A tryptophan sat amid the strands that formed the binding site on this target, a bacterial DUF2442 domain-containing protein, with a phenylalanine, a methionine and a glutamate on the same face. The binder was a nanobody, numbered here sequentially along its chain. All structures and binding outcomes were predictions drawn from modelled interfaces, and none was measured.

Target: MNPRVKFVNPTNNYQLMLEFTNGEWGVYDCKHLLNDGAYQAWRDIDYFRQVTVADGTLKWPQQQTINPDTLYLDSHKQ

Starting nanobody: QVQLQESGGGVVGPGGSLRLACAFSGRIDSRYVMAWFRQTPGEERDFVAAISWSSGRASYGDFVEGRFTITRDNAKNTVNLQMNFLKPEDTADYYCAAFLRRPSGNAQNYWGQGTQVTVSS

Co-folded model of the target and the binder:
């Protein structure tokens, strides 16, 4: 089971700085998702910044989410 | 409340080294992750490195490829970025940042004003 996100910090450029339960942290780039209809609300950067950690992943007020394994595996860690 | 001041930028030849420092005023503690980002004109800010203030655990962007090292100095209230084997593509404004560790994105984060690094032949 991959580590789950614990803390989140959105930037002004659709990147998310994340810390995971195993102490790793990195950056997840959301820019490629802006063209996906499921994430159209993110085009308002103030809305994008309203992200919270819930249920081992990220949720936005209109229930957008990211698969928790994708979030961990695709974040830039090293 | 927290103010960040970068220093150590400059001009260096390819393969050279620079050490950036970020001094902060105000209280930085276990609530924060300290980070470096960089930006070239017309580009987005890219993640370079970050370090948890409490644990000292570091993480790096892919382009770093083992060439940079982020460290903290609790006594001096500073975060440093040692940059080795510099390439022309490392030319950028480098920004220090403090990010609050919370399960919510509504926290205020702090940014410095940047220091220029130029790698030229």
């Amino acid at each position: 089971m991959n580590p789950r996100v614990k803390f989140v910090n959105p930037t002004n450029n659709y990147q998310l700085m994340l810390e995971f339960t195993n102490g790793e942290w990195g950056v997840y780039d959301c820019k490629h998702l802006l063209n996906d209809g499921a994430y159209q609300a993110w085009r308002d950067i103030d809305y994008f910044r309203q992200v919270t950690v819930a249920d081992g992943t990220l949720k936005w007020p209109q229930q957008q989410t990211i698969n928790p394994d994708t979030l961990y595996l695709d974040s830039h860690k090293q | 409340q927290v103010q960040l001041q970068e220093s150590g930028g400059g001009v260096v030849g390819p393969g050279g080294s620079l050490r950036l420092a970020c001094a902060f005023s105000g209280r930085i503690d276990s609530r924060y992750v300290m980070a470096w980002f960089r930006q070239t004109p017309g580009e987005e800010r890219d993640f370079v490195a970050a370090i948890s203030w409490s644990s000292g655990r570091a993480s790096y962007g892919d382009f770093v490829e083992g060439r940079f090292t982020i460290t903290r100095d609790n006594a001096k209230n500073t975060v440093n970025l040692q940059m080795n084997f510099l390439k022309p593509e490392d030319t950028a404004d480098y920004y220090c940042a403090a990010f609050l560790r919370r399960p919510s994105g509504n926290a205020q984060n702090y940014w410095g004003q940047g220091t220029q690094v130029t790698v030229s032949s």

At the start, the nanobody's CDR1 and CDR2 met the target's Trp25, its CDR3 ran past Phe7 and made backbone hydrogen bonds to the strands, and its framework reached Met17, Val27 and His76. Every substitution below was in the nanobody, and every contact partner belonged to the target.

The first step combined Ser52 to Phe and Ala58 to Gln in CDR2 with Arg101 to Ile in CDR3. Ser52 had grazed Trp25, Ala58 had no lasting partner, and Arg101 had rested on Phe7 and formed a salt bridge with Glu19. Predicted binding suffered badly. No reliable pose emerged, perhaps because isoleucine left Glu19 without a positive partner.

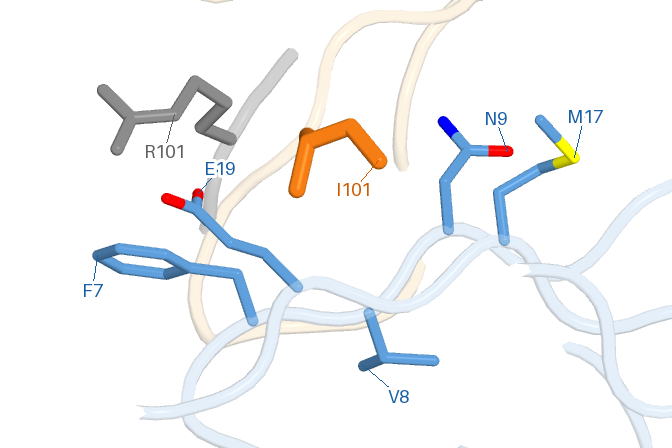
Arg101 to Ile near the target's Phe7 and Glu19, with the old side chain gray, the new one orange and target residues blue. Throughout, dashed lines are the polar contacts of just the one model drawn; the text counts only contacts that most of the models share.

Next came Arg57 to Asn, Leu100 to Trp and Gly105 to Tyr. Arg57 had lain against Gly23 and Glu24, hydrogen-bonding to the Gly23 backbone, while the main chains of Leu100 and Gly105 had bonded to Asn9 and Val51. Under this variant, the modelled interaction was strongly disfavoured. The nanobody could not be placed with confidence, and two large rings may have crowded CDR3.

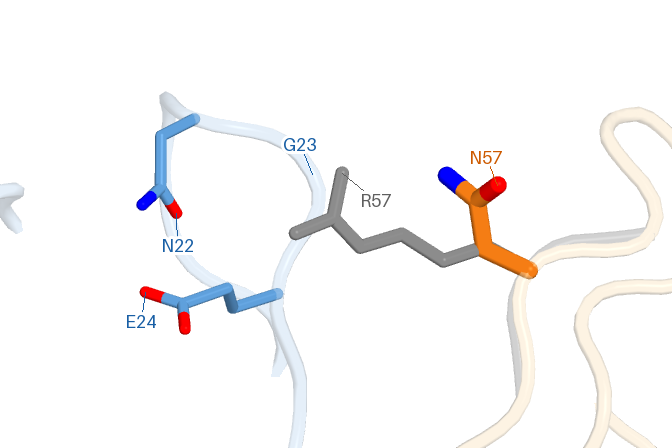
Arg57 to Asn, overlaid on the parent pose beside the target's Gly23 and Glu24.

Ser52 to Pro and Arg57 to Gln were then joined by Pro103 to Met, where the proline had touched Phe7 and shared a backbone hydrogen bond with Val53. The prediction was that these weakened binding. Met103 preserved the proline's contacts and Pro52 settled against Trp25, but Gln57 only skimmed Gly23 and Gln78. Losing the bond to Gly23 with nothing to replace it was a plausible cost.

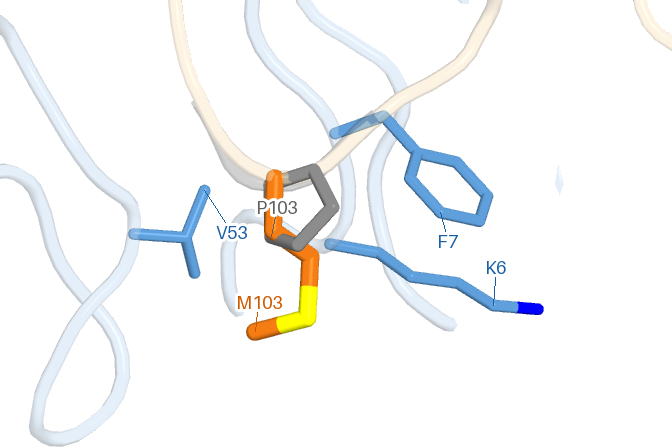
Pro103 to Met beside the target's Lys6, Phe7 and Val53.

Leu100 to Phe, Arg101 to Leu and Asn106 to Ser all fell in CDR3, at residues that had respectively bonded to Asn9, paired with Glu19 and brushed Arg49. The computed call was much worse. No dependable complex formed, and removal of the arginine's charge was again a suspect.

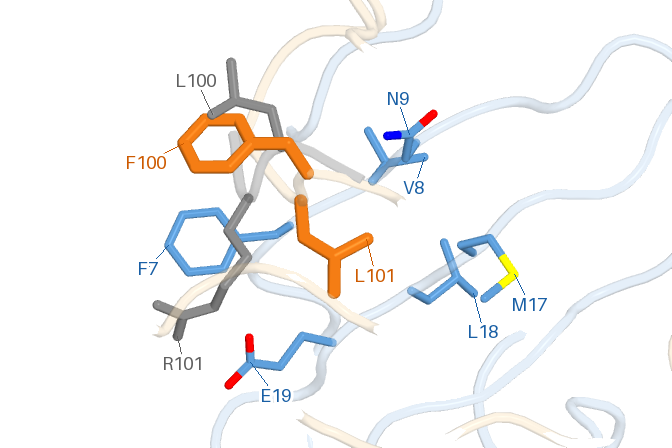
Arg101 to Leu and Leu100 to Phe near the target's Phe7, Asn9 and Glu19.

The following step made Ala50 to Lys, Arg57 to His and Asn109 to His. Ala50 had lacked a stable contact, Arg57 had held Gly23, and Asn109 had just reached Asn9. Binding suffered severely in the prediction. The pose was unresolved, possibly because a long, charged lysine fitted poorly near Trp25.

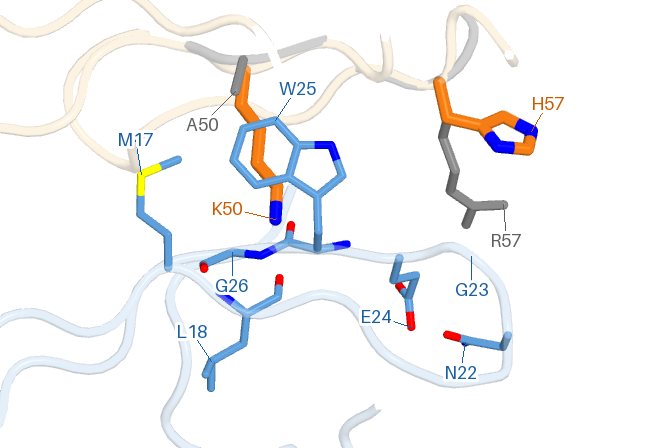
Arg57 to His and Ala50 to Lys, overlaid on the parent pose near the target's Gly23 and Trp25.

Ile51 to Val, Ser59 to Asn and Asn109 to Asp followed. Of the old residues, only Ser59, lying against Trp25, had made a substantial contact. Interaction with this variant was predicted to be heavily disfavoured. There was no credible pose to explain why, though asparagine may have been too large for the serine's place.

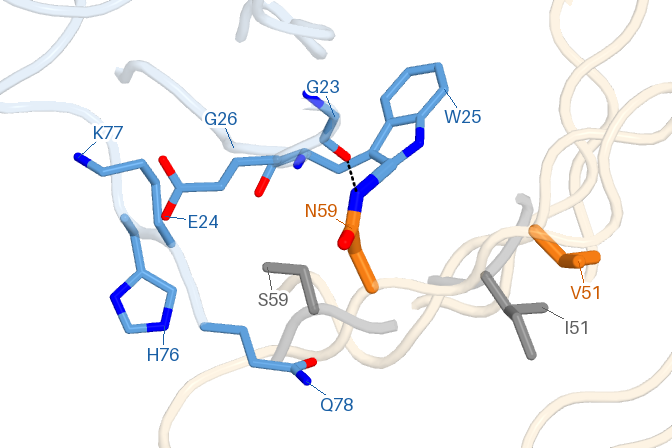
Ser59 to Asn and Ile51 to Val near the target's Trp25 and His76.

Val33 to Leu in CDR1 came with Ser104 to Thr and Gly105 to Asp. Val33 had rested on Trp25, Ser104 had skimmed Val8, Val51 and Thr52, and Gly105 had paired with the Val51 backbone. These were expected to weaken binding greatly. The model found no settled arrangement, and the close backbone approach at position 105 may have left no room for a side chain.

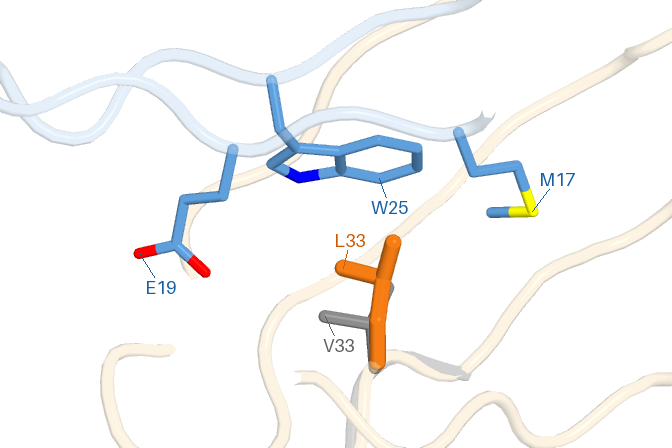
Val33 to Leu, overlaid on the parent pose near the target's Met17, Glu19 and Trp25.

Another step brought together Val33 to Phe, Ser52 to Arg and Phe99 to Ile. The first two residues had touched only Trp25, and Phe99 had covered Asn9 and Met17. The predicted call was better, and this became the parent sequence.

Phe33 now spanned Phe7, Met17 and Trp25, while Ile99 kept hold of Met17. Arg52 lay on Trp25, formed a salt bridge with Glu19 and hydrogen-bonded to the Gly23 backbone. The pose shifted: Arg57 left Gly23 and Glu24, Phe37 left Met17, Glu44 reached Asn12, Ala107 reached Phe7, and Gly105 paired with the Val8 backbone. Fuller cover of the hydrophobic patch and a second arginine at Glu19 probably helped, though their shares could not be separated.

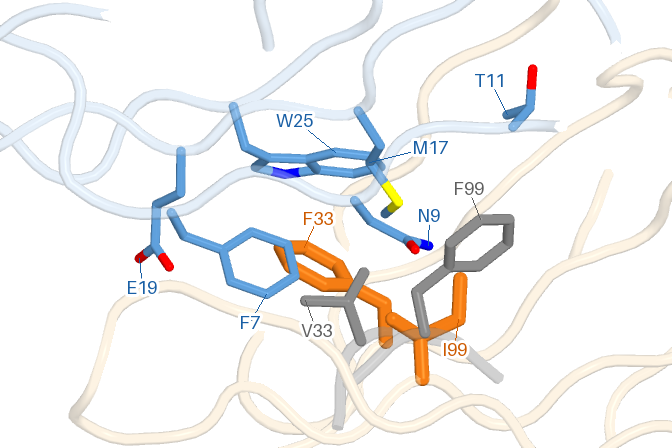
Val33 to Phe and Phe99 to Ile among the target's Phe7, Met17 and Trp25.

On that parent came Ser59 to Tyr, Leu100 to Tyr and Asn109 to His. Ser59 had lain against Trp25, Leu100 had grazed Phe7, and Asn109 had by then hydrogen-bonded to Asn9. Modelled binding suffered sharply. No trustworthy pose remained, suggesting that rings were too bulky at one or more of these sites.

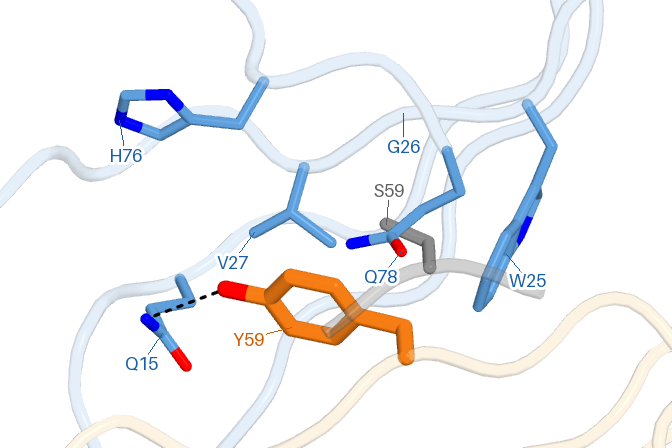
Ser59 to Tyr near the target's Trp25, Val27 and His76.

Arg57 to Asp and Ala58 to His, both at the fringe of Trp25, accompanied Ala107 to Leu, where alanine had fitted against Phe7 and Asn9. The computed interaction was strongly disfavoured. Asp57 gained a hydrogen bond to Trp25 and His58 stayed peripheral. Leu107 traded Phe7 for Val8, and Arg52 came off Trp25, so the larger leucine may have disturbed the fit on both aromatic rings.

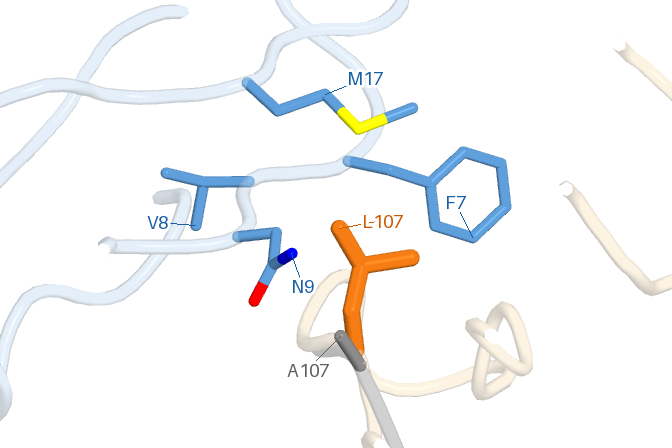
Ala107 to Leu beside the target's Phe7, Val8 and Asn9.

Ala58 to Gly, Arg101 to Ser and Asn109 to Tyr replaced, in turn, a light touch on Trp25 and Gln78, the contacts with Phe7 and Glu19, and the bond to Asn9. The forecast was that they greatly weakened binding. The complex could not be modelled reliably, plausibly because two polar anchors went at once.

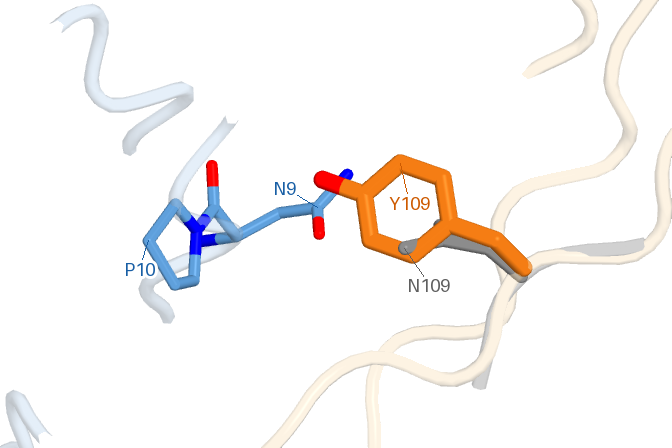
Asn109 to Tyr, overlaid on the parent pose near the target's Asn9 and Pro10.

Then came Arg57 to Ser, Ala58 to Thr and Gln108 to Glu. The first two had only brushed the target around Trp25, and Gln108 had no regular partner. The modelled call was better, and all three entered the parent sequence. Ser57 hydrogen-bonded to Trp25, Thr58 and Glu108 added no contacts, and Glu44 lost its touch on Asn13. The new bond may have helped, but Asp57 had made one too, so it was not sufficient alone.

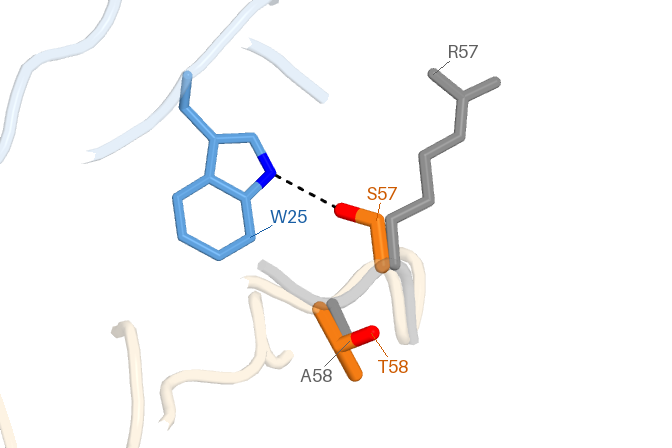
Ala58 to Thr and Arg57 to Ser beside the target's Trp25.

Ser55 to Asp, Thr58 to Ser and Arg102 to Leu involved residues that were by then clear of the target or, for Thr58, just reaching Trp25 and Gln78. Predicted binding improved, and these were carried forward as the parent sequence. None made a new contact, although Asn106 gained a hydrogen bond to the Val51 backbone. Any benefit was presumably indirect, and the contacts did not show its cause.

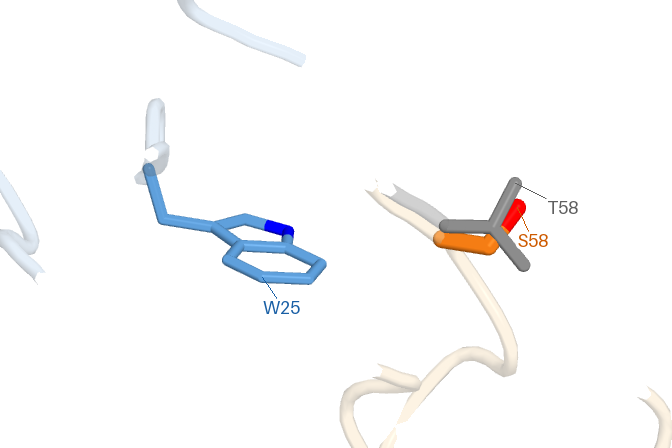
Thr58 to Ser near the target's Trp25.

Arg52 to Val, Ser58 to Arg and Arg101 to Tyr changed one peripheral serine and the two arginines that had paired with Glu19 while lying on Trp25 and Phe7. Under this variant, interaction was predicted to be severely disfavoured. No convincing pose was found, probably because neither replacement could balance the glutamate's charge.

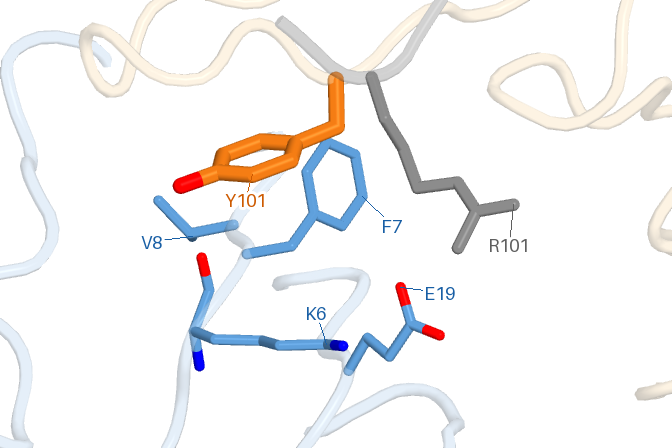
Arg101 to Tyr, overlaid on the parent pose near the target's Phe7 and Glu19.

Phe33 to Arg, Ala50 to Leu and Gly105 to Arg came next. Phe33 had spanned the hydrophobic patch, Ala50 had come to rest on Trp25, and Gly105 had paired with Val8. The expectation was that these weakened binding drastically. The placement became uncertain, as might follow from putting charge on a nonpolar surface and bulk into two close-fitting sites.

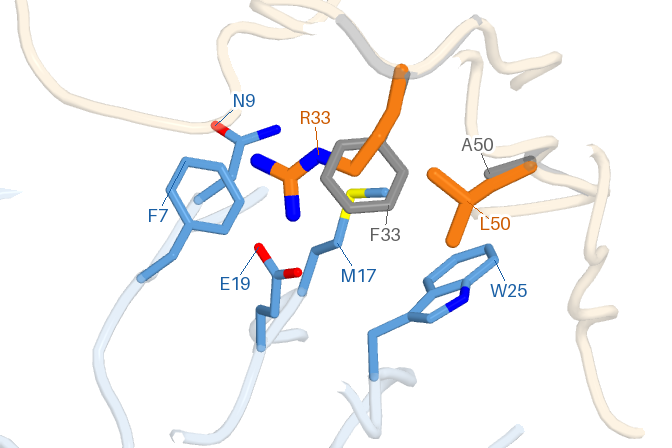
Phe33 to Arg and Ala50 to Leu, overlaid on the parent pose near the target's Phe7, Met17 and Trp25.

Phe33 to Ser, Ala50 to His and Arg52 to Lys altered three residues that had all lain against Trp25. The computed call was worse. Lys52 kept the links to Glu19 and Gly23 but left Trp25, and Ser33 held nothing. His50 touched and hydrogen-bonded to Trp25, and the framework picked up Met17 and Asn13, while Ser57 lost its bond and Ile99 left Asn9. Keeping the charge apparently could not offset the lost packing.

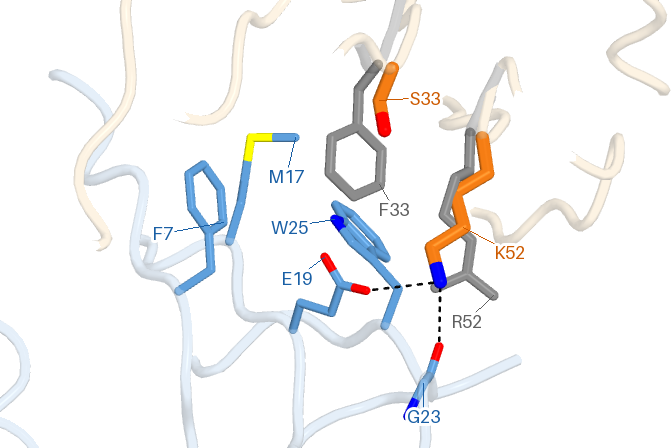
Arg52 to Lys and Phe33 to Ser near the target's Phe7, Glu19 and Trp25.

Phe33 to Met and Arg52 to Pro revisited two of those sites, alongside Asn106 to Arg, whose asparagine had bonded to the Val51 backbone. Binding was predicted to suffer greatly. Met33 reached only Trp25, Pro52 merely skimmed it, and Ala50 and Ser57 lost their hold on it. Arg106 bonded to the backbones of Arg49 and Val51, and the framework again met Met17 and Asn13. These gains at the rim seemingly did not repay the loss of central packing and a salt bridge.

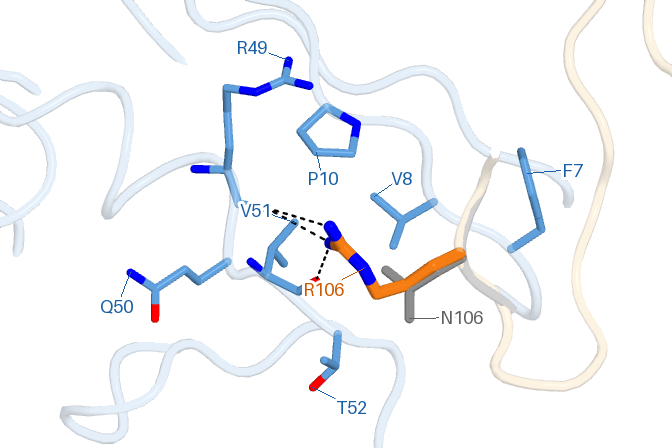
Asn106 to Arg beside the target's Arg49 and Val51.

The best design carried Phe33, Arg52, Asp55, Ser57, Ser58, Ile99, Leu102 and Glu108. Its modelled interface was confident, and its predicted binding was far better than the starting nanobody's.

Best design: QVQLQESGGGVVGPGGSLRLACAFSGRIDSRYFMAWFRQTPGEERDFVAAIRWSDGSSSYGDFVEGRFTITRDNAKNTVNLQMNFLKPEDTADYYCAAILRLPSGNAENYWGQGTQVTVSS

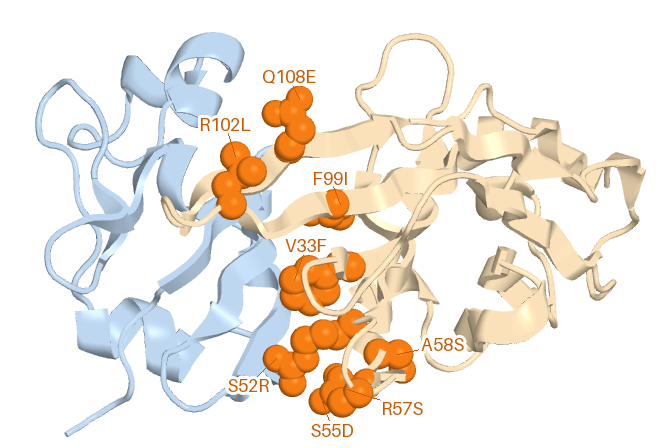
The whole complex, with the target pale blue, the nanobody pale orange and side chains that differ from the start as orange spheres.

Because substitutions always came in threes, the preferences at single positions remained inferences. The predictions favoured an aromatic ring at nanobody position 33 across the target's Phe7, Met17 and Trp25, with isoleucine at 99 beside it. They favoured arginines at 52 and 101, each pairing with the target's Glu19 while lying on an aromatic side chain. Small nanobody residues suited the rest of Trp25, namely Ala50, Ser57 and Ser59. In CDR3, Gly105 and Asn106 bonded to the target's backbone at Val8 and Val51, Ala107 fitted against Phe7, and Asn109 bonded to Asn9. The framework's Asp46, Phe47 and Asp62 held the target's Asn13, Gln15, Val27 and His76.

The predictions argued against removing either arginine or the ring at 33, enlarging nanobody positions 50, 59, 105 or 107, placing an aromatic at 100, or replacing Asn109. Extra hydrogen bonds did not rescue variants that gave up packing on the target's Phe7 and Trp25.